Ranking nanobody variants against a bacterial ester cyclase

The target is a bacterial ester cyclase: MTLKTIATRWIEEIWRPGDLATFFELHAAQFADRSPSDRPADREAYRQSILDLYAAFPDFFTVIDDLVCDEAAGKAAIRWTATGTHQGAFMGIEPTGRVITFHGIEIIRVVEDRIVERWGEWDGLVIYAQLTSSDALR

The starting nanobody is: ELQLVESGGGLVQAGGSLTVSCAASGRPISDFHIGWSRQAPGKERELVAVILADGGIEYADTVKGRFTISRDNAKNTLYLQMNSLKPEDTAMYYCAALGVFNYPKVYWGQGTQVTVSG

Predicted complex (target, then binder):
Amino acid sequence: MTLKTIATRWIEEIWRPGDLATFFELHAAQFADRSPSDRPADREAYRQSILDLYAAFPDFFTVIDDLVCDEAAGKAAIRWTATGTHQGAFMGIEPTGRVITFHGIEIIRVVEDRIVERWGEWDGLVIYAQLTSSDALR
Amino acid sequence: ELQLVESGGGLVQAGGSLTVSCAASGRPISDFHIGWSRQAPGKERELVAVILADGGIEYADTVKGRFTISRDNAKNTLYLQMNSLKPEDTAMYYCAALGVFNYPKVYWGQGTQVTVSG
């Protein structure tokens, strides 16, 4: 598979509604999430974080806005937009029914057709502001 | 691990003033966006005021000019001075800290009740 194909599958099969059936196919056993976070970096902690997200936003849906591949490094950078309807507790806030929209960038590193590392950035404050029915951060 | 404890709530007459405090422990509050949210019975939780990690301050329109947020980093304490209080300000007031990471973790205190009568 090409880097472009793997990056596209990652967004379409993991970051859109579904049962995560290809999660273990796409992510190497030694996968590490290198993003700044309070959770452990291993594959299982990452998988659980995705399940928690879908518990809060069952319709969470991500679109690729831009995709840049470095074949020599085995890296793909993905600029994306995500939406979701707030239907479960998230950030300590009970469901509001609001639709959120936010953007981010991921970098993934691929070895032997499996993702081994991920760096992701997105603005949690933008999500929080949308969930708290406040104009304070507009 | 950051822990937040609010205090200073109580009963106050309309037009009065009250200061609520949030004592933090475990980590410096300067590492966070930190602020106040409030919730009245049957209503959504509302962000009232926040000090951003870069020092910027924002207020909800409903409290601008009446409320002042401040912090003392040496005491690891956040304050909300509330003046010209109205019955509509009656709510549970929560201290909240949001990490500057993209990970969606919010630290909440247990809240302090502010009741404005008259």
């Amino acid at each position: 598979m090409t880097l472009k194909t793997i990056a596209t599958r990652w967004i379409e099969e993991i970051w859109r509604p579904g049962d995560l059936a290809t999660f273990f196919e796409l992510h190497a056993a030694q996968f590490a999430d290198r993003s700044p976070s309070d959770r452990p970096a291993d594959r299982e902690a990452y998988r659980q974080s995705i399940l928690d997200l879908y518990a809060a936003f069952p319709d969470f849906f991500t679109v690729i806005d831009d995709l840049v591949c470095d074949e020599a490094a085995g890296k793909a950078a993905i600029r994306w937009t995500a939406t979701g309807t707030h239907q479960g507790a998230f950030m300590g806030i009970e469901p509001t029914g609001r639709v959120i929209t936010f953007h981010g960038i991921e970098i993934i590193r691929v070895v032997e057709d499996r993702i081994v590392e991920r760096w992701g950035e997105w603005d949690g404050l933008v999500i929080y502001a949308q969930l708290t029915s406040s104009d304070a951060l507009r | 691990e950051l822990q937040l404890v609010e205090s200073g709530g109580g009963l106050v007459q309309a037009g009065g003033s009250l200061t609520v405090s949030c004592a933090a422990s475990g980590r410096p509050i300067s590492d966070f966006h930190i602020g106040w949210s409030r919730q009245a019975p049957g209503k959504e939780r509302e962000l009232v005021a926040v000090i951003l990690a870069d020092g910027g301050i924002e207020y909800a329109d409903t409290v601008k000019g009446r409320f002042t947020i401040s912090r003392d980093n040496a005491k690891n304490t956040l304050y909300l001075q509330m003046n010209s209080l109205k019955p509509e300000d009656t709510a549970m007031y929560y201290c909240a800290a949001l990490g500057v990471f993209n990970y969606p973790k919010v630290y909440w205190g247990q809240g302090t009740q502010v009741t404005v009568s008259g």

All structures and binding effects here are predictions from computer models of the interface, not measurements.

The first step, V106M in the binder's CDR3 loop (numbered sequentially along the chain), makes the nanobody a poorer predicted binder than the starting design. Val106 rests against the target's Met91 and Tyr128. The variant cannot be placed reliably on the target, so it is only an inference that the longer, more flexible methionine fits this hydrophobic spot less well. Valine stays.

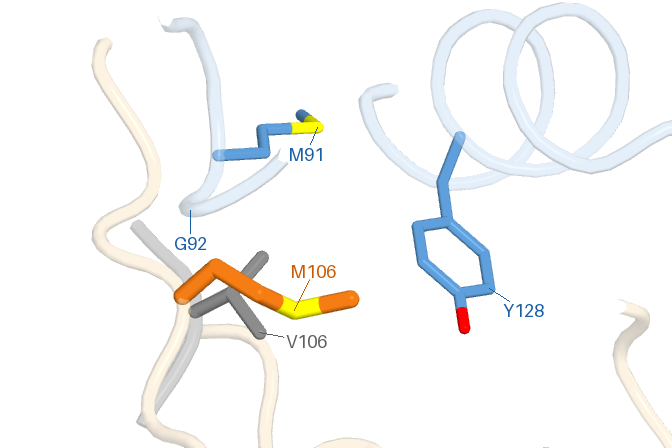
V106M near target Met91 and Tyr128, with the old side chain in gray, the new one in orange and target residues in blue. Each close-up shows one of several predicted models, with close polar atoms joined by dashes; a bond that most other predictions lack is treated as absent in the text.

With L98Y, also in CDR3, predicted binding deteriorates sharply. Leu98 makes hydrophobic contact with the target's Leu125 and Tyr128. No dependable structure emerges for the variant, but tyrosine's rigid ring and polar hydroxyl may be hard to accommodate there. Leucine is kept.

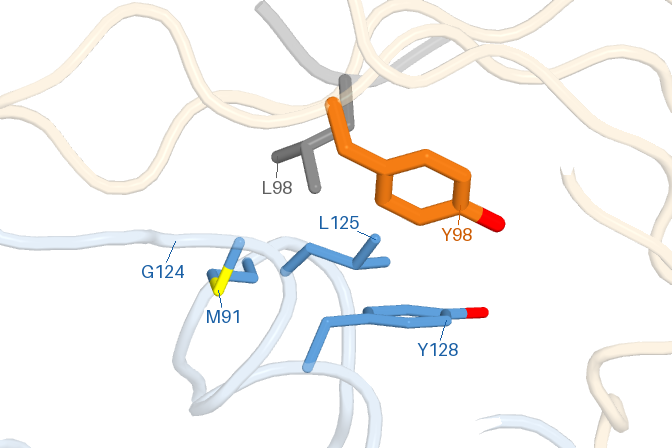
L98Y beside target Met91, Leu125 and Tyr128.

For the CDR3 variant Y103E, the computed strength of binding shrinks greatly. Tyr103 lies against Ser37 and Asp38 in a target loop. Where the glutamate would sit is uncertain, though repulsion from the negatively charged Asp38 is a plausible cost. The mutation is dropped.

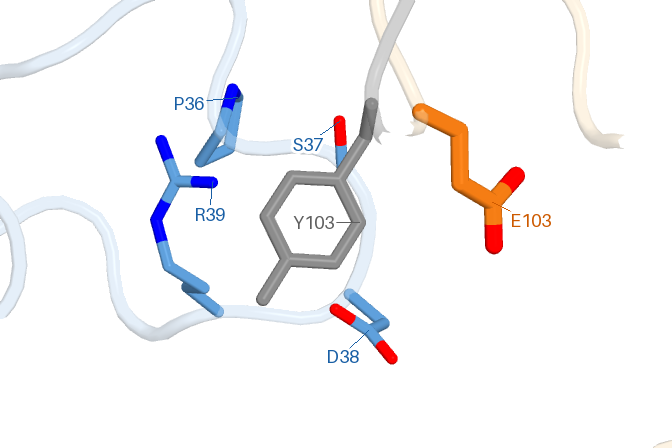
Y103E by the target loop from Pro36 to Arg39.

N102S, one position earlier, likely leaves complex formation unaffected. Asn102 hydrogen-bonds to the backbone of target Gly120 and touches Glu121 and Trp122. Serine keeps the Gly120 bond, forms a backbone hydrogen bond to Glu121 and contacts target Pro36. Either small polar side chain seems to suit this strand, and the starting design remains the best design so far.

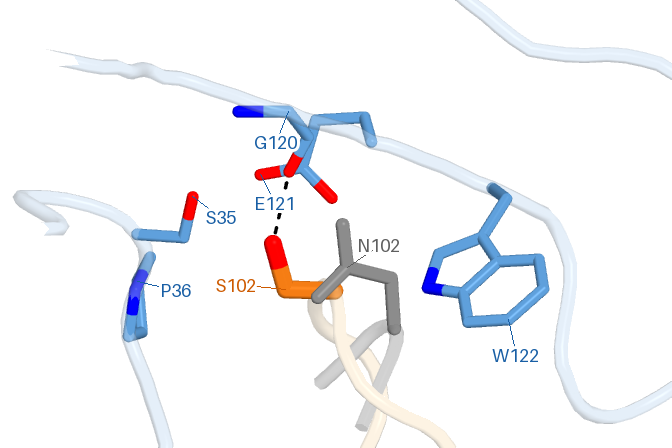
N102S with target Pro36, Gly120, Glu121 and Trp122.

Relative to the best design so far, N102W gives a poorer predicted binder. Tryptophan is probably too bulky to sit against target Gly120 as asparagine does, although the modelled complex is too uncertain to confirm this. Asn102 stays.

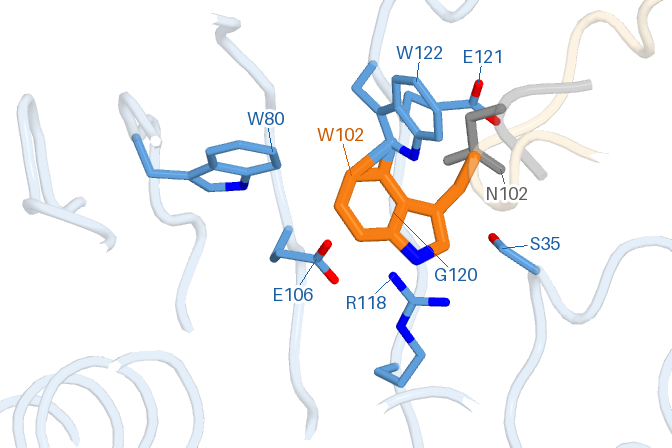
N102W among target Trp80, Arg118, Gly120 and Trp122.

For F101M in CDR3, the takeaway is that predicted binding holds steady. Methionine leans on target Pro36 just as phenylalanine does, while binder Lys105 loses touch with target Asp38. The aromatic ring appears to offer nothing special, but with no gain the mutation is not carried forward.

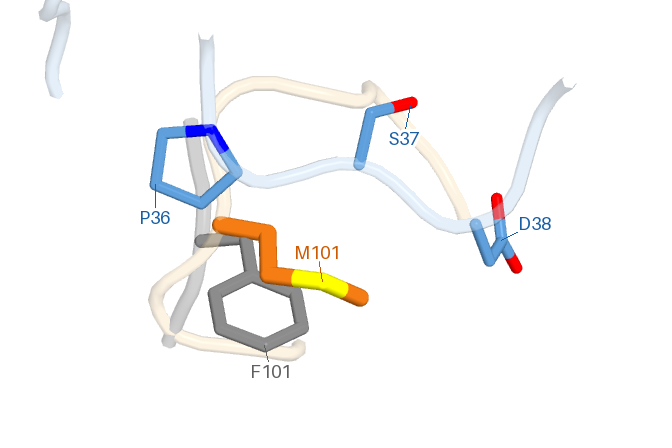
F101M near target Pro36, Ser37 and Asp38.

For the F101G variant, the modelled strength of binding grows. The contact with target Pro36 gives way to a hydrogen bond between the backbones of binder Gly101 and target Gly124. Neighbouring contacts shift too: binder Tyr103 reaches target Trp122, and binder Pro104 trades Trp122 for Gly124. The binder's Ser37 loses its hydrogen bond to target Tyr128, and its Lys105 leaves target Asp38. Having no side chain, glycine probably lets the loop bend or approach in a way that allows the backbone bond. F101G becomes the best design so far.

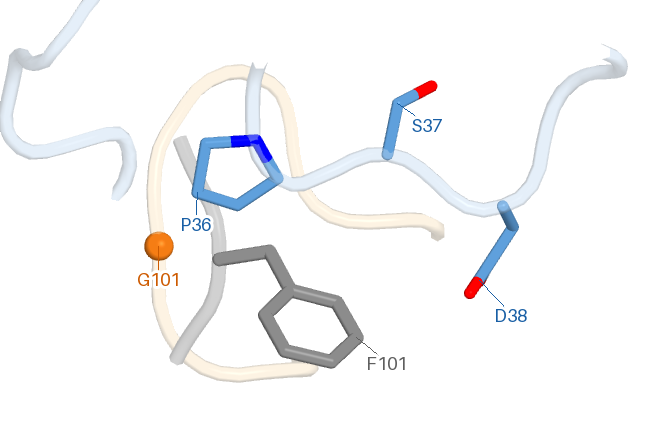
F101G alongside target Pro36, Ser37 and Asp38.

Added to F101G, the CDR3 mutation P104R likely favors complex formation by a large margin. Pro104 touches target Met91 and Gly124. Arginine instead extends along target Ser49, Leu53, Phe90 and Trp122 and hydrogen-bonds to the Ser49 backbone, while binder Ser37 regains its bond to target Tyr128. Arginine's long hydrocarbon stem and polar tip seem to match a hydrophobic pocket with a backbone acceptor, enough to outweigh the nearby positive charge of target Arg39. F101G/P104R is carried forward.

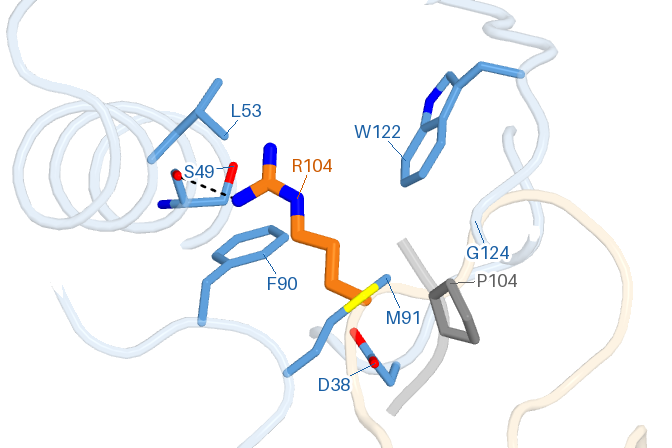
P104R among target Ser49, Leu53, Phe90 and Trp122.

Relative to this double mutant, Y103L makes the nanobody a poorer predicted binder. Tyr103 spans target Pro36, Ser37 and Asp38, whereas leucine contacts only Ser37. Binder Arg104 also stops resting against target Ser49, so part of the cost may come from disturbing that neighbour. The mutation is set aside.

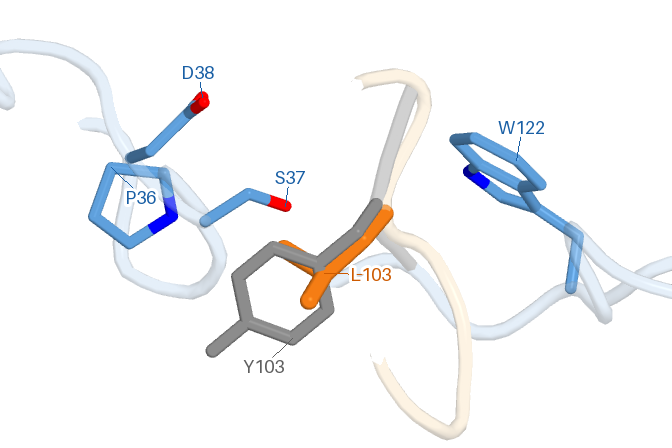
Y103L with target Pro36, Ser37, Asp38 and Trp122.

With G101A, predicted binding deteriorates severely. Alanine only grazes target Ser37, and the backbone bond to target Gly124 disappears. Even one methyl group may hinder the loop shape that glycine allows, consistent with phenylalanine and methionine also lacking that bond. Gly101 stays.

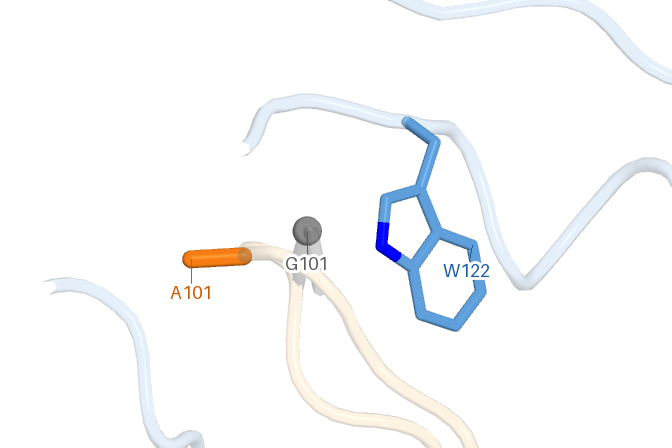
G101A near target Trp122.

For Y59W, in the binder's CDR2, the expected strength of binding shrinks. Tyr59 only brushes target Asp135 and Ala136, and tryptophan only brushes Ala136. The effect may be indirect: binder Leu47 loses its packing against target Thr132 and Ala136 and its hydrogen bond to Ser134, though it gains a backbone bond with Thr132. Tyrosine is kept.

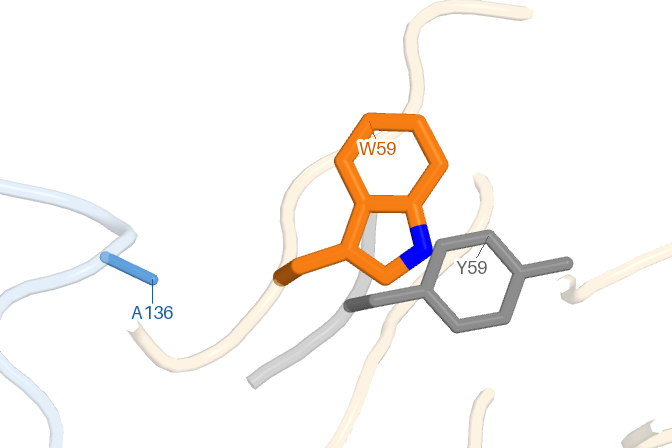
Y59W beside target Ala136.

N102Y likely disfavors complex formation, and strongly so. Tyrosine spreads over target Arg118, Gly120, Glu121 and Trp122 and makes a backbone hydrogen bond to Glu121. However, asparagine's bond to Gly120 is lost, as is the one between binder Gly101 and target Gly124. As with tryptophan, bulk seems to be the problem, and a wider contact area does not make up for it. Asn102 remains.

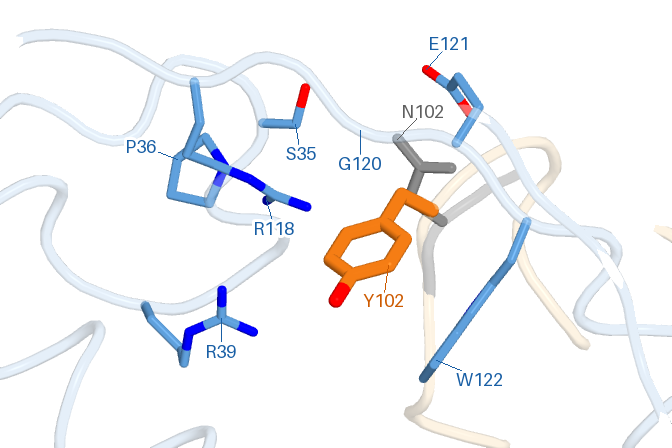
N102Y with target Arg118, Gly120, Glu121 and Trp122.

Compared with the best design so far, R104W yields a poorer predicted binder. Tryptophan finds hydrophobic partners in target Leu53, Phe90 and Met91, but gives up the Ser49 hydrogen bond and the contacts with Ser49 and Trp122. This suggests that the pocket rewards reach and a polar tip as well as hydrophobic surface. Arginine stays.

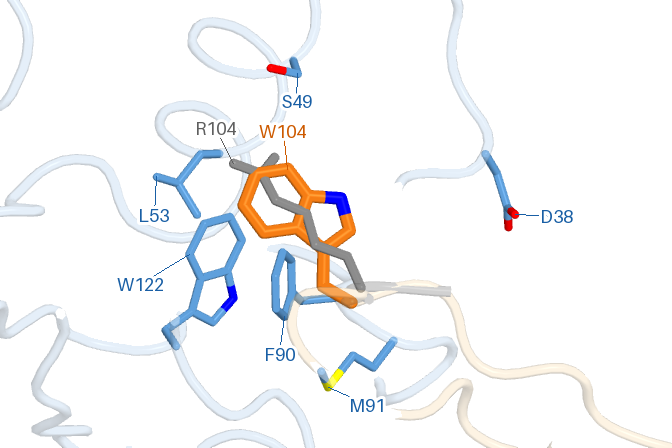
R104W among target Ser49, Leu53, Phe90 and Met91.

For E58L in CDR2, the takeaway is that computed binding deteriorates. Glu58 scarcely reaches target Ala136, while leucine settles against Leu137. Meanwhile, binder Val50 loses its own contact with Leu137, and binder Leu47 again swaps its hydrogen bond to target Ser134 for one with Thr132. The new hydrophobic contact may come at the expense of existing ones. Glutamate is kept.

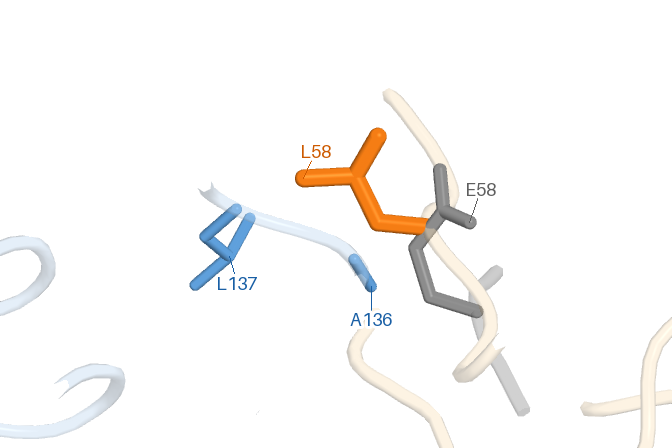
E58L next to target Ala136 and Leu137.

For the Y103V variant, the predicted strength of binding grows. Tyrosine's contacts with target Pro36, Ser37 and Asp38 give way to glancing ones with Ser37, Met91, Trp122 and Gly124, and the binder's own Ser37 loses its hydrogen bond to target Tyr128. These contacts do not explain the gain. Possibly valine, which unlike leucine or glutamate branches right next to the backbone, steadies a useful loop shape. The mutation is kept.

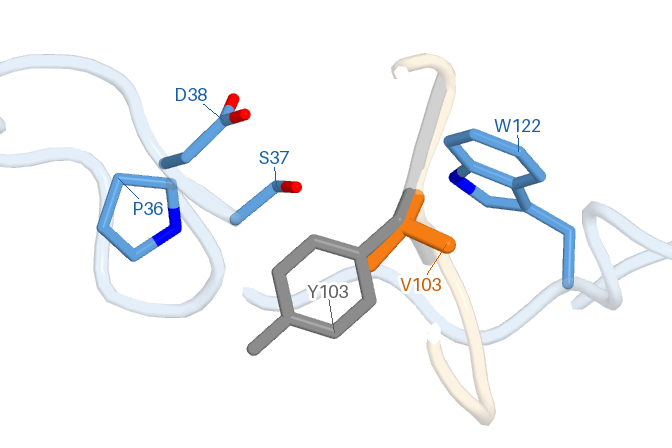
Y103V with target Pro36, Ser37, Asp38 and Trp122.

The best design overall is F101G/Y103V/P104R, which has a confidently modelled interface and far better predicted binding than the start: ELQLVESGGGLVQAGGSLTVSCAASGRPISDFHIGWSRQAPGKERELVAVILADGGIEYADTVKGRFTISRDNAKNTLYLQMNSLKPEDTAMYYCAALGVGNVRKVYWGQGTQVTVSG

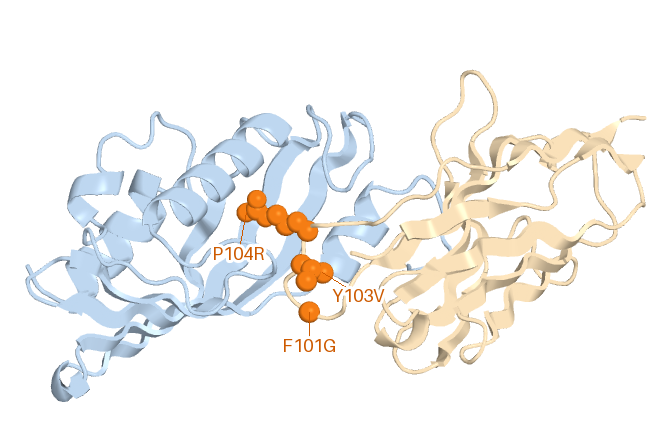
The whole final complex, with the target in pale blue, the binder in pale orange and the F101G/Y103V/P104R changes as orange spheres.

Against this target, the predictions favor a CDR3 with small residues at positions 101 to 103 and a long one at 104. Glycine at 101 pairs with the backbone of target Gly124, and asparagine or serine at 102 bonds to target Gly120. Valine is preferred at 103. Arginine at 104 lies along target Leu53, Phe90 and Trp122 and bonds to Ser49. Binder Leu98 and Val106 supply modestly sized hydrophobic side chains for target Met91, Leu125 and Tyr128.

Outside CDR3, the favored model keeps binder Trp108 against target Met91 and Tyr128, binder Glu44 in a salt bridge with target Arg98, and binder Leu47 and Val50 on the target's tail from Thr132 to Leu137. The predictions argue against tyrosine at 98, methionine at 106, a side chain at 101, large aromatics at 102, glutamate or leucine at 103, and proline or tryptophan at 104. They also disfavor CDR2 mutations that rearrange the contacts with the tail.